# Mutating a helical minibinder against a phage tail assembly protein

The target was a phage tail assembly protein from Bacillota, possibly a single domain of it.

Target sequence: MCLKPSGNKFKGGIERIMASEYLIEFKKPYTFESQEYKEIDLAGLESLTAKDLMDAEKQFAASGQVAAINEMSMGYVCIVAAKASKLPVEFFEKLPANEAIKVKNEVTGFFYL

Starting design, a 75-residue minibinder: SSRLEELLRELRRYARELPPDQRERVRRIFAEFDRRKKALRERYAGNPEAYEQQIESFERQELRQILKVFREALQ

A model of the two together, with the target as the first chain:
Amino acid sequence: MCLKPSGNKFKGGIERIMASEYLIEFKKPYTFESQEYKEIDLAGLESLTAKDLMDAEKQFAASGQVAAINEMSMGYVCIVAAKASKLPVEFFEKLPANEAIKVKNEVTGFFYL
Amino acid sequence: SSRLEELLRELRRYARELPPDQRERVRRIFAEFDRRKKALRERYAGNPEAYEQQIESFERQELRQILKVFREALQ
Repeated sequence: MCLKPSGNKFKGGIERIMASEYLIEFKKPYTFESQEYKEIDLAGLESLTAKDLMDAEKQFAASGQVAAINEMSMGYVCIVAAKASKLPVEFFEKLPANEAIKVKNEVTGFFYL
Repeated sequence: SSRLEELLRELRRYARELPPDQRERVRRIFAEFDRRKKALRERYAGNPEAYEQQIESFERQELRQILKVFREALQ
């Protein structure tokens, strides 16, 4: 049975909120390669495949990090976020620490839910 | 954090239109996170930077759990 709350406004409002579920709003505008970003969208996390994660692991390992590093390390998180957003990994590596922590919480939270 | 707070406020209003069982599930999630946020404020009273980091994480978790119920309602 399809449960339908009434009104186009209800459905449209919920869909708008769902579309922003993975938006991360920065406290201050972030400048990267002469462009200003007030937010980023990590909705692409939903579309990542096991191969994407394996490729991220290879890229992280190639950076010289040791195997004993937690798989949810900041370096790995930046690679995963880059794949999810189609932004360069340097975008995330150069974020202010407080904003990078938001990205890490989002990526790790996605994998453990 | 003010964006997440506004989104959650909108969802509280929309929850009133859910069928009773889904409305109750949403109410319980909001109540649980209200308790967690109160505890967080007490725990980090002397460390506002740590509080701000944790409160945003809690609000994102809350948003996801609430939206799971709404997603089911829209199917």

All structures and binding effects were computed with a model, and none was measured. Target residues are marked as such, and all others belong to the binder.

The binder sat on the target through helices 1 and 3. L7, L11, Y14, L67, F70 and L74 covered a hydrophobic helical face formed by target F10, I14, I17 and M18. Salt bridges lay around it: R3 to target E25, E10 to target R16, E56 to target K102, R71 to target E21, and both R60 and R64 to target E106. Each variant was compared with the baseline, the best design up to that point.

## Variant 1: L7V/E17N/L67F

L7 had rested against target I17, E17 against target F10, and L67 against target I17, M18 and E21. Predicted affinity fell sharply, and the model could not place the binder reliably. Phenylalanine may have crowded the space that L67 filled, but without a pose the three mutations could not be told apart.

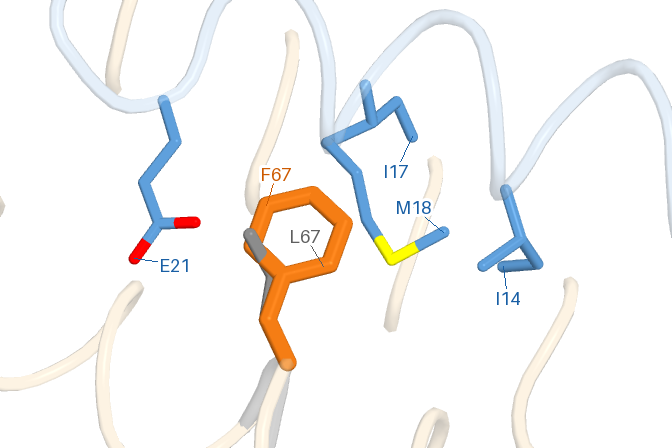
L67F beside target I14, I17, M18 and E21, with the variant laid onto the earlier pose, the old side chain gray, the new one orange and target residues blue. These views use one predicted model apiece and draw its polar contacts as dashes; some don't hold up in repeat predictions, and the text doesn't count them.

## Variant 2: R3M/Q53L/Q61I

R3 had bridged to target E25 and hydrogen-bonded to the backbone of target L23. Q53 grazed target I101, and Q61 had no lasting contact.

Predicted affinity rose, and this became the baseline. M3 kept only a nonpolar contact with target L23, L53 settled against target N98 and I101, and I61 stayed clear. R64 added a bridge to target E21. Extra hydrophobic burial at position 53 may have outweighed the lost polar bonds.

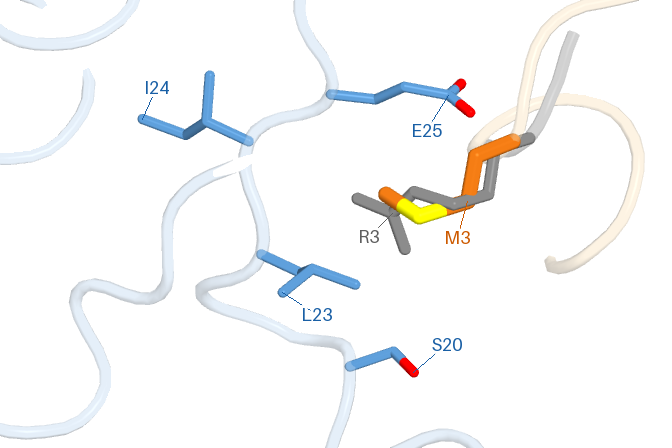
R3M with target S20, L23, I24 and E25.

## Variant 3: E56D/R64K

E56 had paired with target K102, and R64 with target E21 and E106. The two shorter side chains raised predicted affinity and were carried forward.

D56 still touched target K102, without the salt bridge. K64 lay against target E21 and bridged to target E106, while E52 gained a bridge to target K27. Lysine's compact charged tip may have fitted between the glutamates better than arginine's broad one.

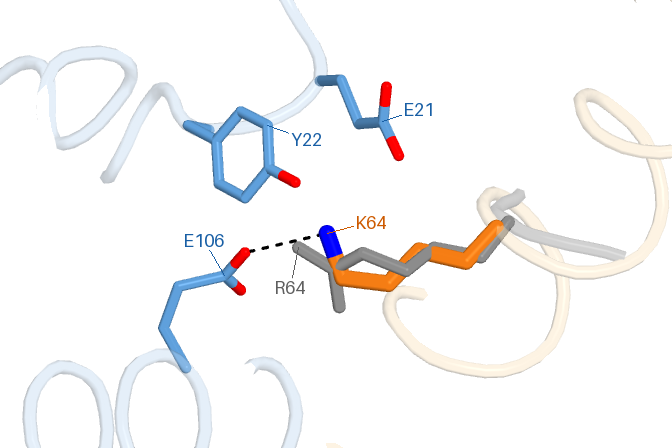
R64K with target E21, Y22 and E106.

## Variant 4: L53T/R60L

L53 had contacted target N98 and I101. R60 had touched target I24, bonded to the backbone of target L23 and bridged to target E106.

Predicted affinity fell. T53 reached only target I101, and L60 lay against target N105 and E106 with no polar bonds. Placing a hydrocarbon beside a carboxylate and backbone oxygens probably cost something, as might the smaller side chain at 53.

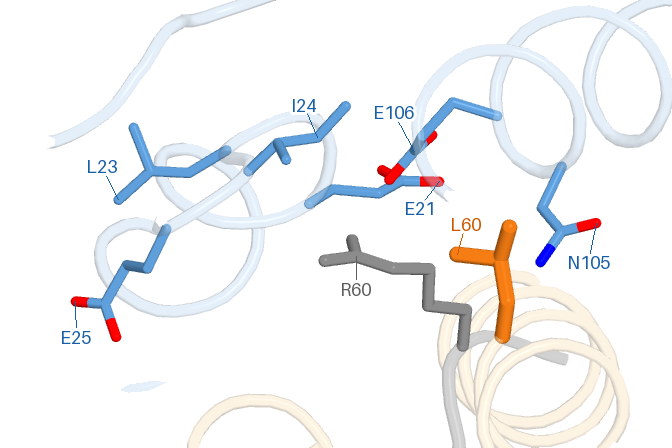
R60L with target E21, L23, I24, E25, N105 and E106.

## Variant 5: R60K/I61V

R60 again started from its bonds to target L23 and E106, and I61 touched target L113 in this baseline. Predicted affinity held steady, so the baseline stayed.

K60 kept both bonds and added one to the backbone of target E21, while V61 lost contact. Either long, positive side chain seemed to suit position 60.

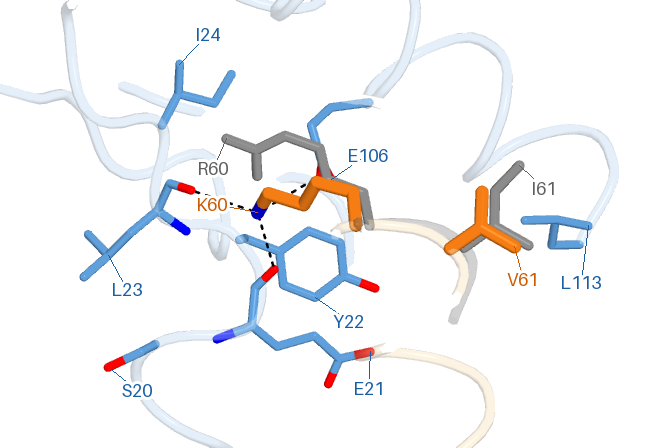
R60K/I61V with target S20, E21, Y22, L23, I24, E106 and L113.

## Variant 6: M3L/E52V

M3 had leaned on target L23, and E52 had paired with target K27. There was no clear change in predicted affinity.

L3 touched target L23 and E25, V52 left the interface, and R60 lost its backbone bond. The bridge to target K27 appeared dispensable, as solvent-exposed ion pairs often are.

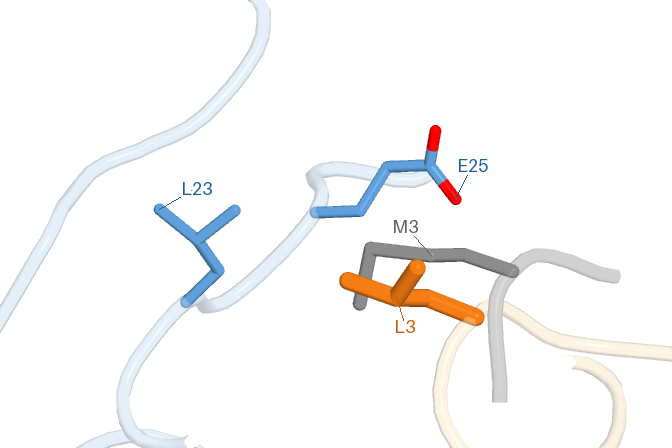
M3L with target L23 and E25.

## Variant 7: E10M/L18F/L63H

E10 had bridged to target R16 and touched target I17. L18 only brushed target F10, and L63 brushed target I17 and E21.

Predicted affinity dropped steeply, with no dependable pose. Removing the charge at 10 could have mattered, or replacing the leucines could have disturbed the binder's own packing, but the cause remained open.

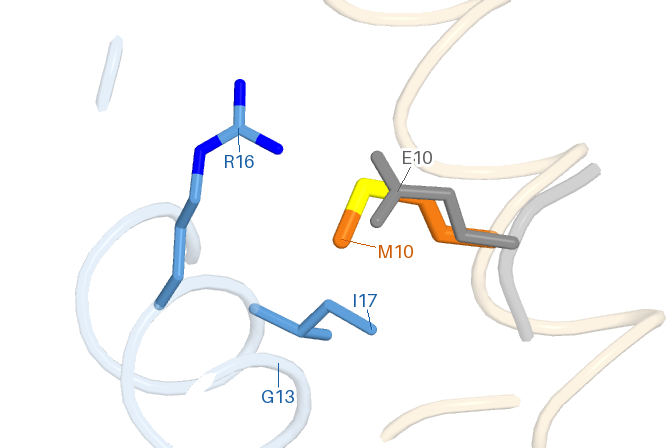
E10M with target G13, R16 and I17.

## Variant 8: L7H/Y14R/S57H

L7 had contacted target I17, Y14 had spread over target F10, G13, I14 and I17, and S57 hardly reached target N105. Together the mutations left predicted affinity about level.

H7 added a hydrogen bond to target S20, and H57 met target N105. R14 touched only target F10 and I14, and E10 lost its salt bridge. Gains and losses may have cancelled.

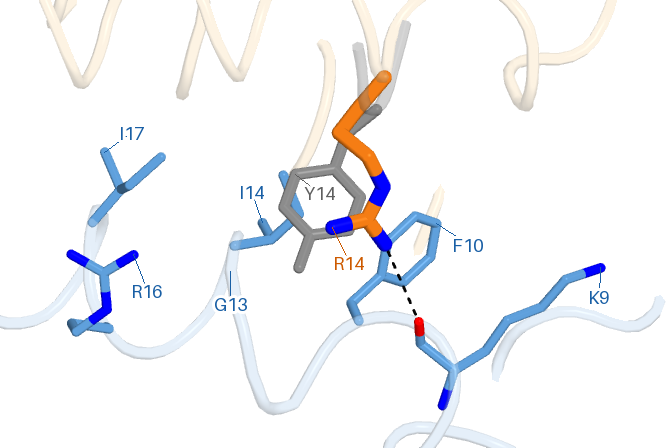
Y14R with target K9, F10, G13, I14, R16 and I17.

## Variant 9: L7N/E24A/S57W

L7 and S57 started as before, against target I17 and near target N105, while E24 on helix 2 lay outside the interface. Predicted affinity rose, making this the new baseline.

N7 kept target I17 and hydrogen-bonded to target S20, W57 lay against target N105, and A24 made no contact. These resembled the gains of variant 8, this time with Y14 retained. A small polar group at 7 and a broad ring at 57 plausibly helped, though neither was tested alone.

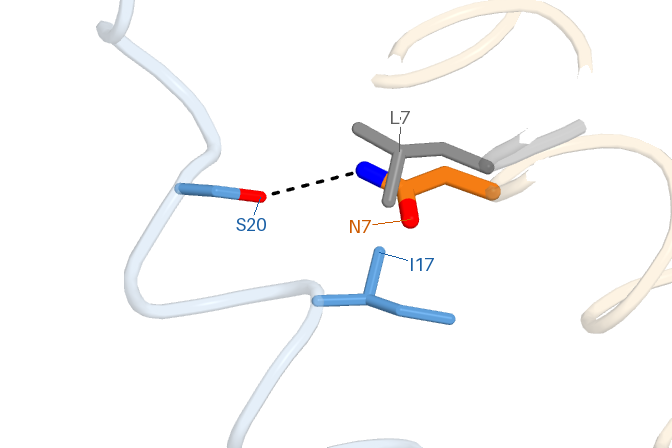
L7N with target I17 and S20.

## Variant 10: N7L/L53Q/K64R

All three positions reverted to their starting residues. N7 had bonded to target S20, and L53 had touched target N98, I101 and K102. K64 now bridged to target E21 and E106 and bonded to the former's backbone.

The fall in predicted affinity was large. L7 lost the hydrogen bond, and Q53 kept only target I101. R64 retained its bridges and touched target Y22 and L113, but gave up the backbone bond. Several small losses may have added up.

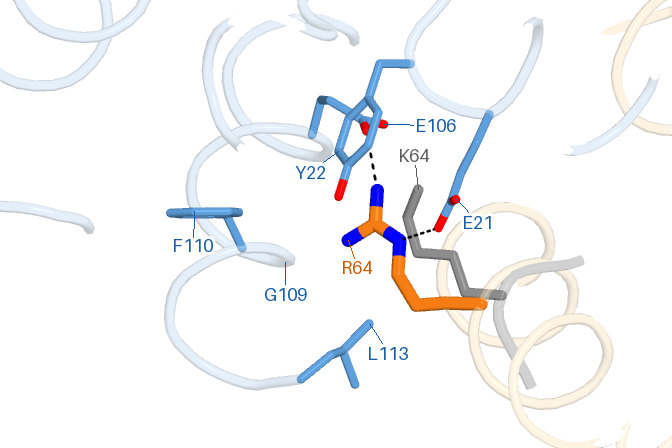
K64R with target E21, Y22, E106, G109, F110 and L113.

## Variant 11: E10D/K64A

E10 had paired with target R16, and K64 with target E21 and E106. Predicted affinity fell far below the baseline.

D10 preserved its bridge, whereas A64 scarcely reached target E21. The likelier cause was therefore the loss of the lysine, which had offset two neighbouring negative charges.

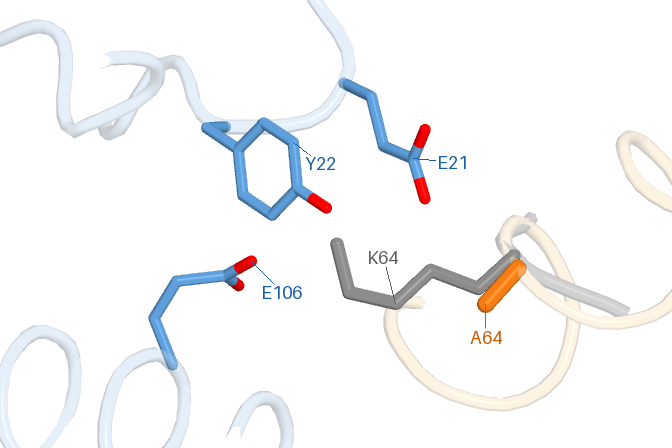
K64A with target E21, Y22 and E106.

## Variant 12: S2A/E10R/L63F

S2 had skimmed target E25, E10 had bridged to target R16, and L63 had sat just short of target I17 and E21. This combination lowered predicted affinity.

A2 stayed marginal, R10 touched target I17 with no bridge, and F63 met target I17 and E21 as L67 lost target I17. Charge repulsion from target R16, or crowding by the ring, could account for the decline.

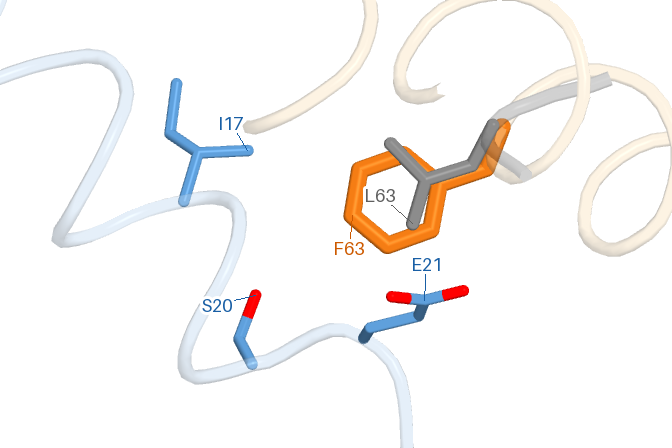
L63F with target I17, S20 and E21.

## Variant 13: E17Q/K38A

E17 had rested on target F10, and K38 on helix 2 made no regular contact. Predicted affinity was essentially unchanged.

Q17 touched the same ring and A38 stayed out of the interface, suggesting that neither charge mattered much.

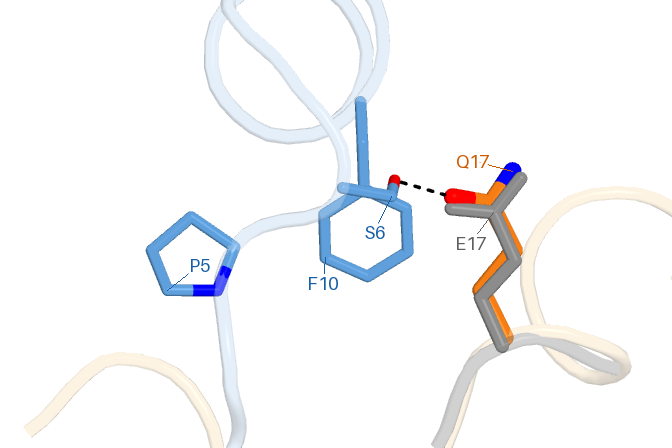
E17Q with target P5, S6 and F10.

## Variant 14: E17Q/E52D

E17 had contacted target F10, and E52 had bridged to target K27. Predicted affinity neither rose nor fell appreciably.

Both contacts survived, so these peripheral positions seemed to accept conservative replacements.

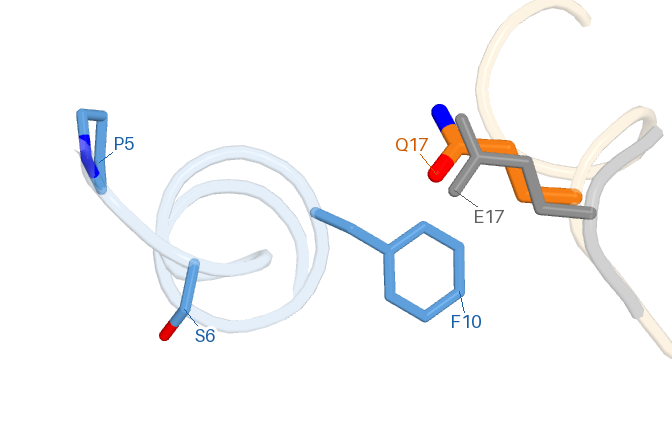
E17Q with target P5, S6 and F10.

## Variant 15: Y14W/E17K/E52P

Y14 had covered target F10, G13 and I14, E17 had touched target F10, and E52 had paired with target K27. Predicted affinity went down.

W14 traded target G13 for target K9, K17 kept target F10, and P52 lost contact. L53, D56 and R60 also changed contacts. Since valine had been tolerated at 52, proline's distortion of helix 3 was a likelier cause than the missing bridge, though the other mutations may have contributed.

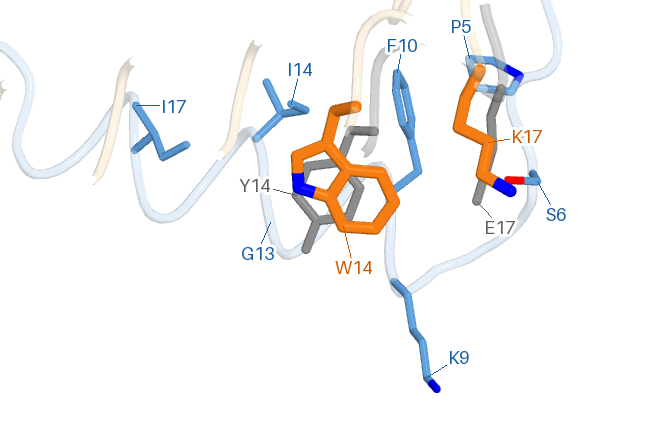
Y14W/E17K with target P5, S6, K9, F10, G13, I14 and I17.

## Variant 16: K38A/L74M

K38 lay away from the target, while L74 touched target F10, K11 and I14. Predicted affinity stayed about where it was.

A38 remained uninvolved. M74 kept target K11 and I14 and reached target L3 and E15, but both it and F70 lost target F10. The flexible side chain apparently exchanged one set of contacts for a comparable one.

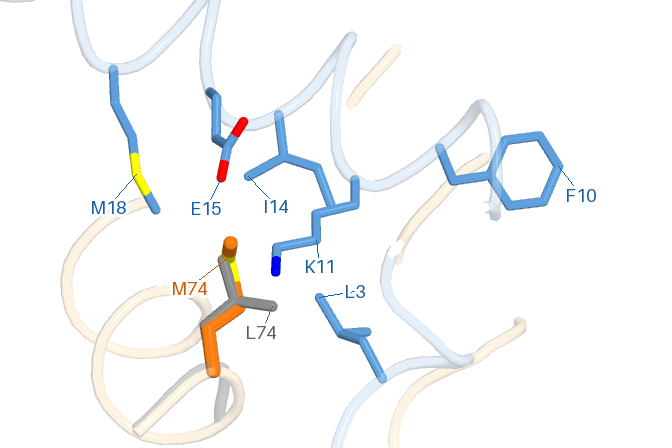
L74M with target L3, F10, K11, I14, E15 and M18.

## Variant 17: L18I/P19L/K64L

L18 and P19, in a loop, had no persistent contacts, and K64 had linked target E21 and E106. A steep fall in predicted affinity followed.

I18 and L19 reached target L3 and C2, respectively. L64 touched target E21 and L113 without polar bonds, and N7 lost its bond to target S20. New hydrophobic contacts seemed unable to replace the lysine, although the altered loop could also have hurt.

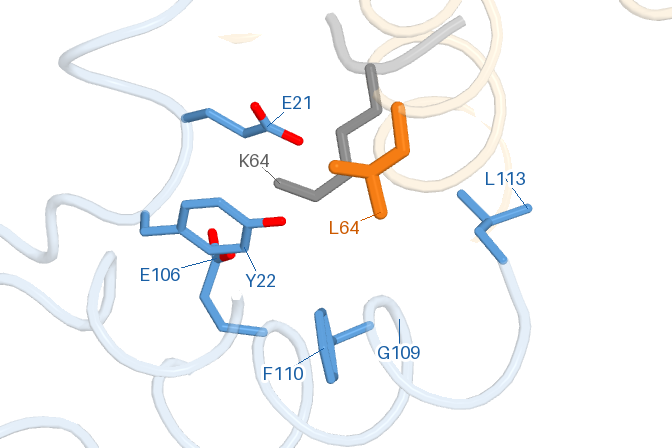
K64L with target E21, Y22, E106, G109, F110 and L113.

## Variant 18: D56E/W57S/K64R

These were reversions at positions where D56 had touched target K102, W57 had touched target N105, and K64 had held target E21 and E106. Predicted affinity fell heavily.

E56 regained its salt bridge, and S57 almost lost contact. R64 kept its bridges but lost the backbone bond, as in variant 10, and R60 let go of target E106. Charge alone thus seemed insufficient at 64, though removing tryptophan may have shared in the loss.

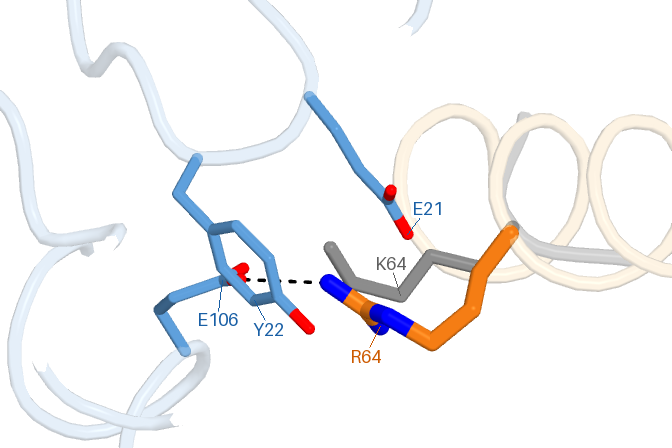
K64R with target E21, Y22 and E106.

## Variant 19: N7A/L67F/R71E

N7 had bonded to target S20, L67 had nestled against target I17, M18 and E21, and R71 had touched target M18 and bridged to target E21.

Predicted affinity plunged, and the model found no convincing pose. E71 would be expected to repel target E21, and A7 could not supply the side-chain hydrogen bond. Both variants carrying L67→F lacked a pose, which cast suspicion on it without isolating it.

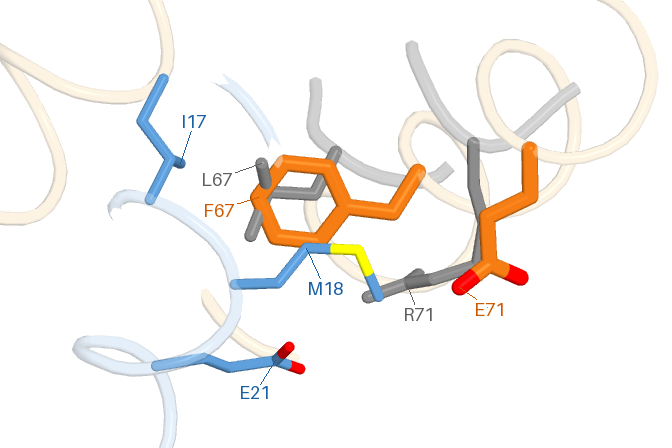
L67F/R71E with target I17, M18 and E21.

## The final design and the target's preferences

Variant 9 was the best overall, with a confidently modelled interface and predicted affinity far above the start. It carried R3→M/L7→N/E24→A/Q53→L/E56→D/S57→W/Q61→I/R64→K.

Final sequence: SSMLEENLRELRRYARELPPDQRARVRRIFAEFDRRKKALRERYAGNPEAYELQIDWFERIELKQILKVFREALQ

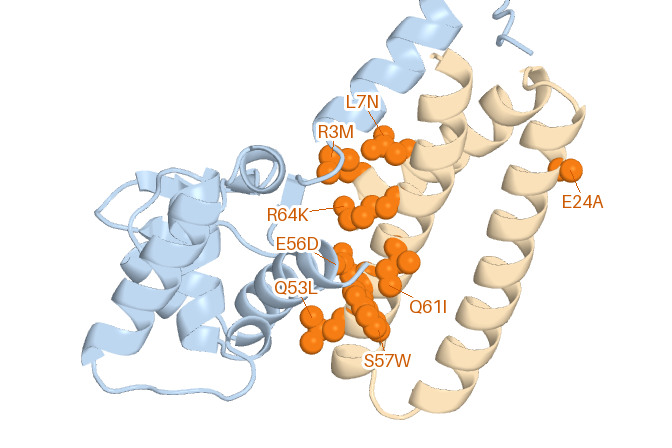
The whole final complex, with the target pale blue, the binder pale orange and side chains that differ from the start as orange spheres.

The predictions favored nonpolar cover for target F10, I14, I17 and M18, supplied by L11, Y14, L67, F70 and L74. Beside that face, they favored positive charge toward target E21 and E106: arginine or lysine at 60, arginine at 71 and, most consistently, lysine at 64. Every variant that replaced K64 fell sharply in predicted affinity, although each carried other mutations too.

At the edges, the models leaned toward a hydrogen-bonding side chain at 7 for target S20, an acid at 10 facing target R16, leucine at 53 against target I101, and a large ring at 57 against target N105. Positions 3, 17, 38, 52 and 74 tolerated modest changes.

The predictions argued against uncharged residues at 60 or 64, arginine at 64, charge reversal at 10 or 71, phenylalanine at 63 or 67, and proline within helix 3. Because the mutations came in groups, each of these preferences remained an inference.